How do you cover a surface that is both greasy and charged? This site on the plasmid stabilization system protein ParE, from Belliella, is mostly helical, and its leucines and isoleucines lie beside lysines, arginines and acidic side chains. A binder, here a nanobody, has to bury hydrocarbon without stranding the charges next door.

The target sequence: MNYKVVWTEEAEISLSEVIDYLDKKWYQKQVLRFLEKLDKTISIVRETPLIYPEFGPLKVRRALINKQTSLFFKIEKDDIIILSVRDNKRSPRF

The starting nanobody: EVQLLESGGGLVQPGGSLRLSCAASGRTFSITFYGWFRQAPGKGREFVATISRSGRFIYYGDSVKGRFTISRDNSKNTAYLQMNSLRAEDTAVYYCAALVSNEDDDDDDDDDIYWGQGTQVTVSS

Predicted starting complex, target first:
């Protein structure tokens, strides 16, 4: 399936915050490792987005990137819209 | 084992360009991501850019987005950083990094990161 992945401004900001946190903690290996897992997660989401159940009234879906972080997205027509990248201990804001 | 050798640093005027190279040797097939980091005097290392082995995943730090381009040539086991529109705040030692994944899913802690020795970039009016 050939969904187009689209990043919202909020998703770009939230990803930047995760990278900045890892970089400031001098966890440079974790920056690259996190981005590797993000890439793998997006690949799975692009191929089989419907395996992730919707939650809440806004049809948002969650994919785990790692034990600490999740990717939030929704499906609109032929697009996968990345909404945010968030710590698993915090509820998403919508 | 992976060894990384950076080249291409130097002195350049603001607004100028440089192209950095990172030649990898050793077990280069095991490299999953190349990265560039930089360290300005008195500061910690800052993430600059990364590219996956396939070239399909690319990510830039906010301070360089739109000005720098990362690329790679797997036939030469080399990653590149094209730096355009250079500014004084880009002055730093630039380090290449390679993430080597064991491809076993059992233990992410076994992933290794290898660093080059760094190459100096100086942007001075």
């Amino acid at each position: 399936m050939n969904y187009k992945v689209v990043w919202t401004e909020e998703a770009e900001i939230s990803l930047s915050e995760v990278i900045d946190y890892l970089d400031k903690k001098w966890y440079q290996k974790q920056v690259l490792r996190f981005l590797e897992k993000l890439d793998k997660t997006i690949s799975i989401v692009r191929e089989t987005p419907l395996i992730y159940p919707e939650f809440g009234p806004l049809k948002v879906r969650r994919a785990l990137i790692n034990k600490q972080t999740s990717l939030f997205f929704k499906i609109e027509k032929d697009d996968i819209i990345i909404l945010s990248v968030r710590d698993n201990k915090r509820s998403p804001r919508f | 084992e992976v060894q990384l050798l950076e080249s291409g640093g130097g002195l350049v005027q603001p607004g100028g360009s440089l192209r950095l190279s990172c030649a990898a040797s050793g077990r280069t097939f095991s490299i999953t991501f190349y990265g560039w980091f930089r360290q300005a005097p008195g500061k910690g290392r800052e993430f600059v850019a990364t590219i996956s082995r396939s070239g399909r995943f690319i990510y830039y730090g906010d301070s360089v987005k739109g000005r720098f381009t990362i690329s790679r040539d797997n036939s030469k086991n080399t990653a590149y950083l094209q730096m355009n529109s250079l500014r004084a705040e880009d002055t730093a030692v630039y380090y290449c990094a390679a993430l080597v994944s064991n491809e076993d899913d059992d233990d992410d802690d076994d992933d290794d990161i290898y660093w080059g020795q760094g190459t100096q970039v100086t942007v001075s009016s």

All structures and binding outcomes here are computed, not measured. Residues are numbered sequentially along each chain, with no antibody numbering scheme. Each variant is built on the best design so far, the incumbent, and compared with it.

## Positions 33 and 50 together

The variant combining p.Phe33Leu and p.Thr50Asn is predicted to engage the target less strongly than the starting design, which remains the incumbent. Originally, Phe33 in CDR1 rests against the target's Leu35 and Glu36, while Thr50 in CDR2 grazes its Leu32 and Leu35. The variant cannot be placed reliably on ParE, so there are no new contacts to read, and neither substitution can be blamed alone.

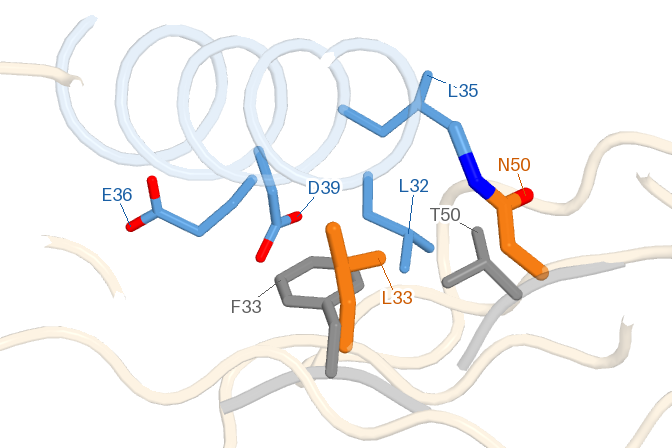
The p.Phe33Leu and p.Thr50Asn substitutions, with old side chains in gray, new ones in orange, and target Leu32, Leu35, Glu36 and Asp39 in blue. Each close-up shows one of several predicted models, with close polar atoms joined by dashes; the text follows the consensus of the predictions, so the two can differ.

## Methionine at 33

The p.Phe33Met variant is predicted to bind more avidly than the incumbent, and takes its place. Methionine meets the same target residues as the ring, Leu35 and Glu36, so its flexible chain may simply fit them better. A backbone hydrogen bond between binder Arg45 and target Gln28 disappears.

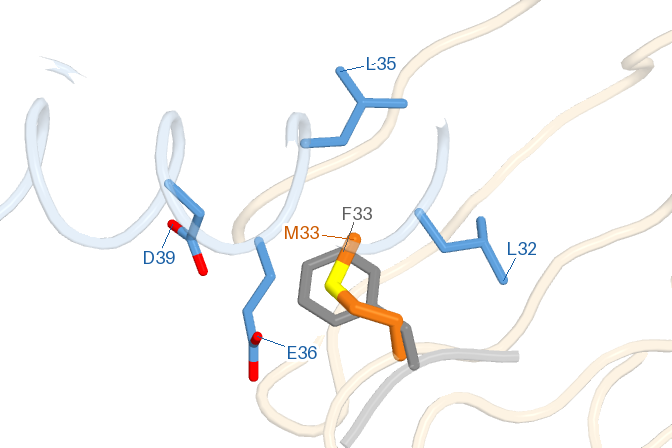
Binder p.Phe33Met beside target Leu32, Leu35, Glu36 and Asp39.

## Tryptophan at 57

According to the prediction, the p.Phe57Trp variant binds worse than the incumbent. In CDR2, Phe57 lies across the target's Leu35, Leu38 and Asp39. Tryptophan hydrogen-bonds to that aspartate and reaches target Ile42, but leaves both leucines, probably a poor trade. Binder Arg56 also ends up near target Arg46, where the positive charges may repel.

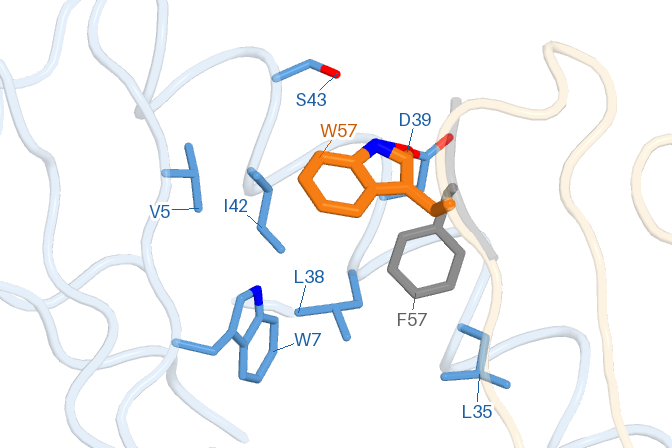
Binder p.Phe57Trp among target residues including Leu35, Leu38, Asp39 and Ile42.

## Asparagine at 32

Applied to the incumbent, p.Thr32Asn is predicted to be neutral for binding. Either side chain at this CDR1 position hydrogen-bonds to target Glu36. Asparagine adds some packing there to no evident benefit, so threonine stays.

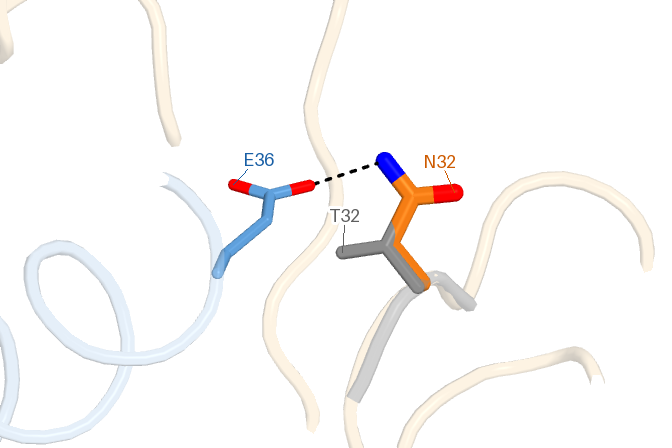
Binder p.Thr32Asn next to target Glu36.

## Asparagine at 106

Carrying p.Asp106Asn, the binder is expected to match the incumbent. The substitution removes a charge from the long acidic stretch of CDR3, but neither residue keeps a steady hold on ParE in these models.

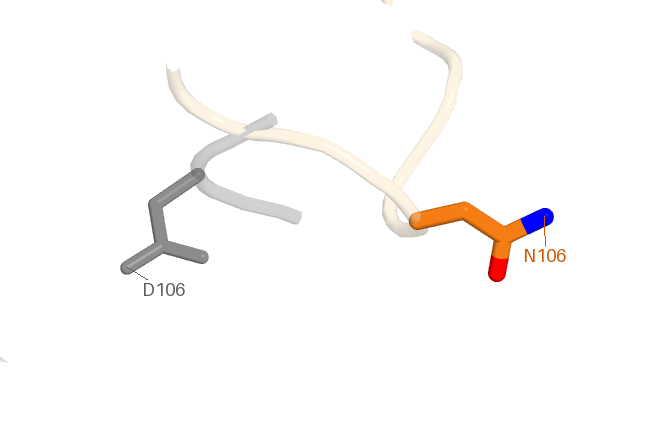
Binder p.Asp106Asn, with the old binder overlaid on the new pose and no target residue near enough to draw.

## Asparagine at 108

The p.Asp108Asn variant is modelled as engaging ParE about as strongly as the incumbent. Asp108, also in CDR3, packs against target Arg33 and forms a salt bridge with it, whereas asparagine only brushes it. That bridge seems dispensable, perhaps because binder Asp111 pairs with the same arginine.

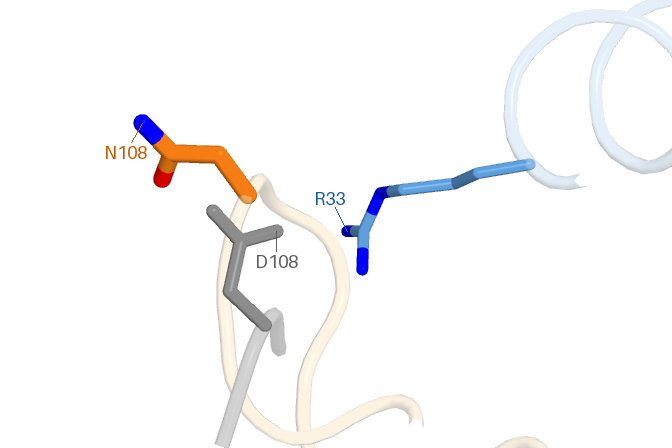
Binder p.Asp108Asn beside target Arg33.

## Glycine at 106

The p.Asp106Gly variant is expected to bind about as well as the incumbent. Glycine removes the side chain and allows more backbone freedom, but the position still makes no lasting target contact. Aspartate is retained.

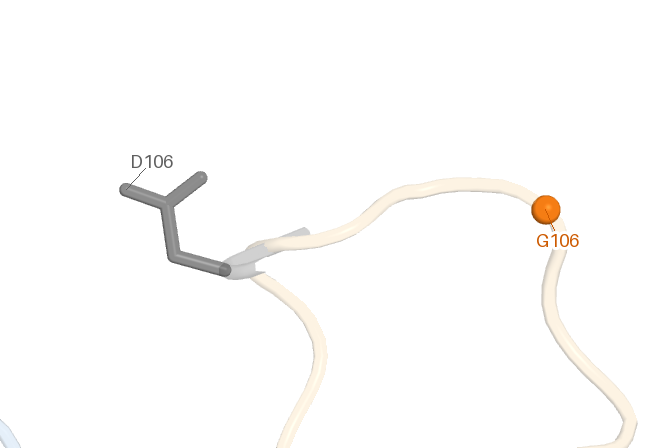
Binder p.Asp106Gly, with the old binder superimposed on the new pose and no target residue within drawing range.

## Glutamine at 108

By the prediction, the p.Asp108Gln variant binds much as the incumbent does. The salt bridge and packing with target Arg33 give way to a backbone hydrogen bond with that residue. The bond from binder Arg45 to target Gln28 returns, as it has in variants predicted to be neutral or weaker, so it appears a poor guide to the outcome.

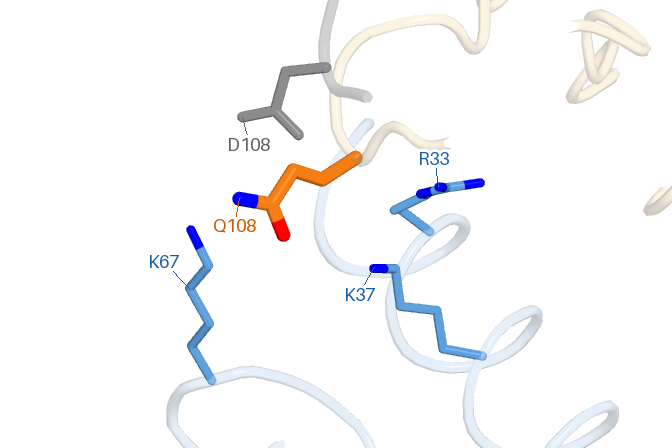
Binder p.Asp108Gln with target Arg33, Lys37 and Lys67.

## Arginine at 59

In this binder, p.Tyr59Arg is predicted to be detrimental to binding. Tyr59 in CDR2 covers a hydrophobic cluster on the target: Leu15, Ile19 and Leu35. Arginine keeps only Leu15 of these and reaches target Trp7, and its charged tip is presumably a poor replacement for a ring here. Binder Arg56 again approaches target Arg46.

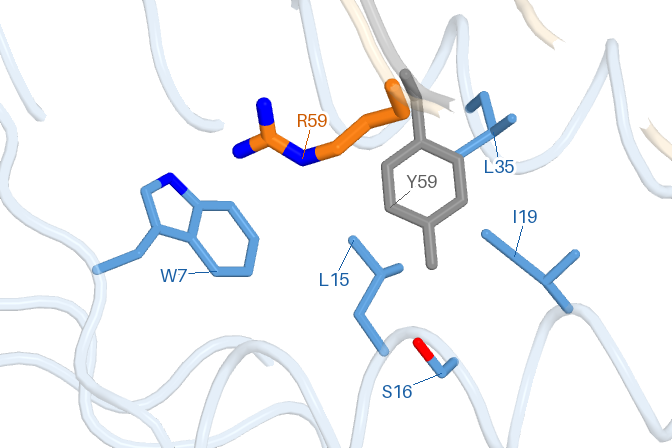
Binder p.Tyr59Arg with target Trp7, Leu15, Ser16, Ile19 and Leu35.

## Methionine at 108

With p.Asp108Met, the binder roughly matches the incumbent in predicted binding. Methionine leaves target Arg33 and settles against target Gln30. Acid, amide and hydrophobic side chains all fare alike, suggesting that little depends on this position, and aspartate stays.

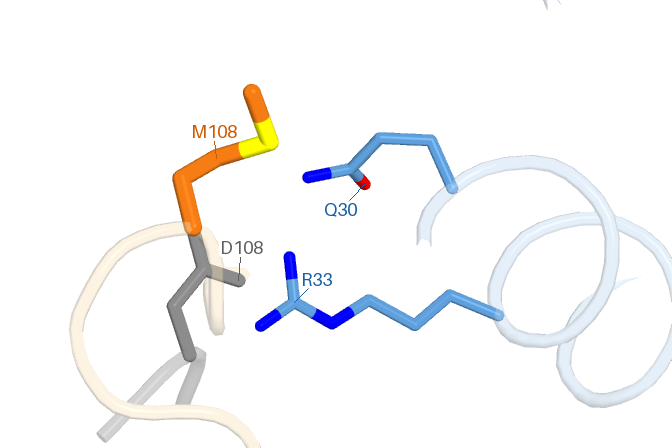
Binder p.Asp108Met near target Gln30 and Arg33.

## Positions 103 and 111 together

The variant with p.Glu103Arg and p.Asp111Tyr is computed to engage the target more strongly than the incumbent, and both CDR3 substitutions carry forward. Binder Asp111 forms a salt bridge with target Arg33 but sits close to the negative charge of target Glu36. Tyrosine packs against and hydrogen-bonds to both, while keeping a backbone hydrogen bond with target Lys29.

Replacing repulsion with packing is a plausible explanation. Position 103 has no stable contact before or after, but its charge reversal could act at a distance, so the credit cannot be assigned.

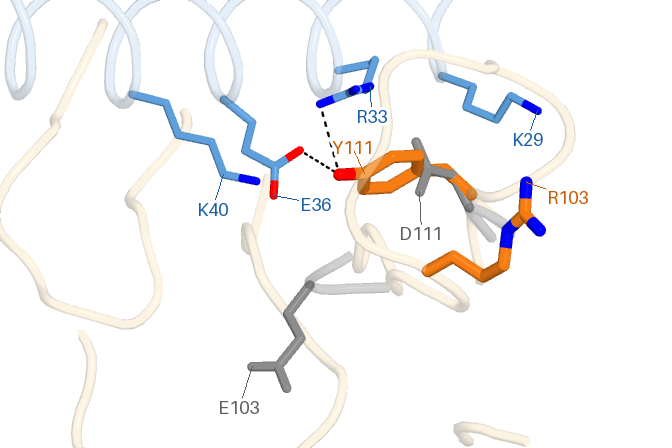
Binder p.Asp111Tyr and p.Glu103Arg with target Lys29, Arg33, Glu36 and Lys40.

## Positions 52 and 111 together

The variant pairing p.Ser52Arg with p.Tyr111Arg is expected to bind far less avidly than the incumbent. Ser52 in CDR2 hardly reaches target Asp39, whereas Arg52 forms a salt bridge with it, and binder Arg111 forms one with target Glu36.

These bridges come with losses. The tyrosine's hydrogen bonds go, and binder Arg56 loses both its own bridge to target Asp39 and a hydrogen bond to target Ser43. The new arginines may disrupt more than they add, though their separate effects are unknown.

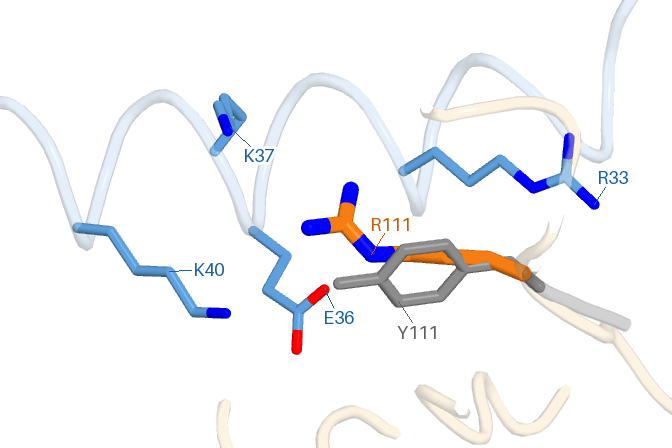
Binder p.Tyr111Arg with target Arg33, Glu36, Lys37 and Lys40.

## Leucine at 33

The prediction has the p.Met33Leu variant binding worse than the incumbent. Leucine keeps methionine's contacts with target Leu35 and Glu36 and adds target Leu32, so the contacts alone do not explain the drop. An unbranched chain may adapt to this spot better than either a branch or a ring.

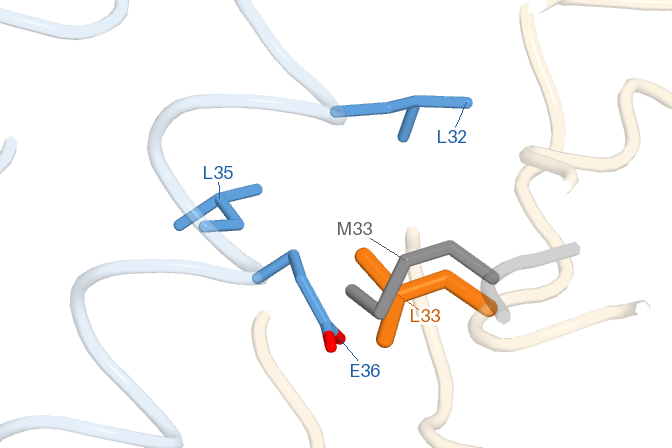
Binder p.Met33Leu against target Leu32, Leu35 and Glu36.

## Isoleucine at 99

Applied to the incumbent, p.Leu99Ile is predicted to harm binding. Leu99 in CDR3 touches the target's Leu32, Arg33 and Glu36, and isoleucine loses the glutamate. Binder Ser101 gains a hydrogen bond to that residue, but binder Tyr111 loses contact with it, along with the backbone bond to target Lys29. Moving the branch closer to the backbone seems to unsettle the surrounding loop.

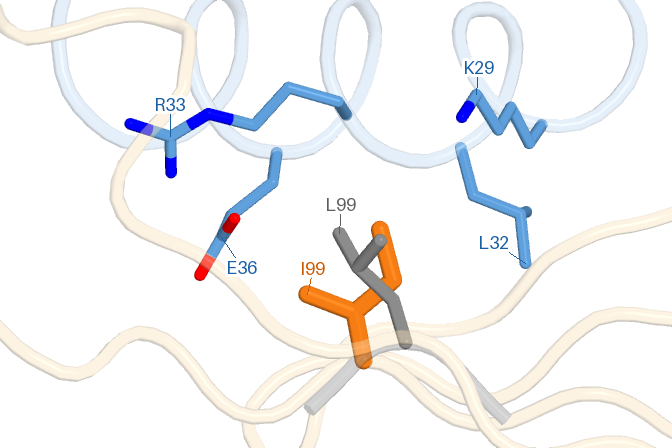
Binder p.Leu99Ile with target Lys29, Leu32, Arg33 and Glu36.

## Positions 99 and 108 together

Carrying p.Leu99Phe and p.Asp108Leu, the binder is expected to underperform the incumbent by a wide margin. In the incumbent, Leu99 lies against the target helix and Asp108 now hydrogen-bonds with target Lys29 and Gln30. The variant yields no trustworthy bound structure. Crowding by the ring is a reasonable guess given the earlier tolerance at 108, but neither substitution is tested alone.

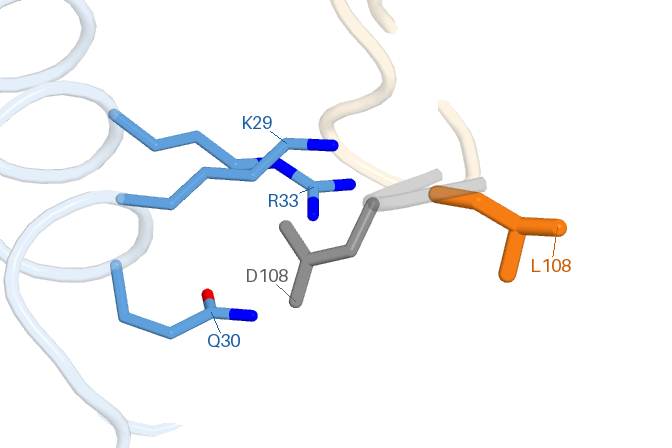
Binder p.Asp108Leu with target Lys29, Gln30 and Arg33.

## Leucine at 113

The p.Ile113Leu variant is predicted to engage ParE more strongly than the incumbent, and is kept. Near the end of CDR3, isoleucine touches target Lys29, while leucine reaches target Gln28 as well. Elsewhere, binder Thr50 settles onto target Leu32 and binder Asp108 regains its bridge to target Arg33, although binder Tyr111 loses its hydrogen bond to target Glu36. The gain may therefore reflect adjustment across the interface.

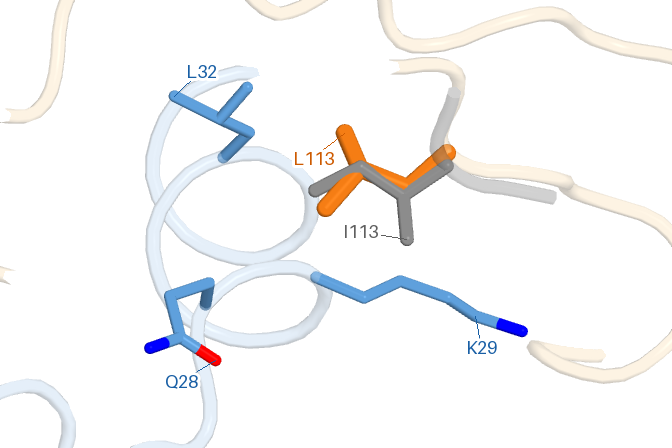
Binder p.Ile113Leu with target Gln28, Lys29 and Leu32.

## What ParE asks of a binder

The best design overall carries p.Phe33Met, p.Glu103Arg, p.Asp111Tyr and p.Ile113Leu, and its predicted binding is far better than that of the starting nanobody.

The final sequence: EVQLLESGGGLVQPGGSLRLSCAASGRTFSITMYGWFRQAPGKGREFVATISRSGRFIYYGDSVKGRFTISRDNSKNTAYLQMNSLRAEDTAVYYCAALVSNRDDDDDDDYDLYWGQGTQVTVSS

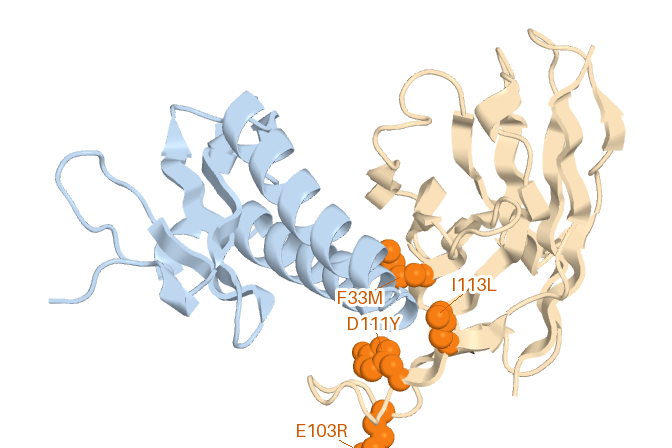
The whole final complex, with the target in pale blue, the binder in pale orange and the side chains that differ from the start as orange spheres.

The predictions favor well-fitted hydrophobic cover around the target's Leu32 and Leu35. On the binder, that means flexible methionine at 33, phenylalanine at 57, tyrosine at 59 and leucine at 99, with leucine also preferred at 113. Framework residues Phe37, Phe47 and Trp115 add further packing, though no variant tests them.

Beside the target's Arg33 and Glu36, the favored design has a neutral, polar aromatic at binder position 111, introduced together with Arg103. Threonine and asparagine both serve as hydrogen-bond partners at 32. Positions 106 and 108 tolerate the single substitutions tried, although both form salt bridges in the final model and may be less free there.

The predictions argue against giving up hydrophobic cover for polar contacts at 57 or 59, reshaping Leu99, or adding salt bridges at the expense of existing interactions. At this site, side-chain shape appears to matter more than an extra charge pair.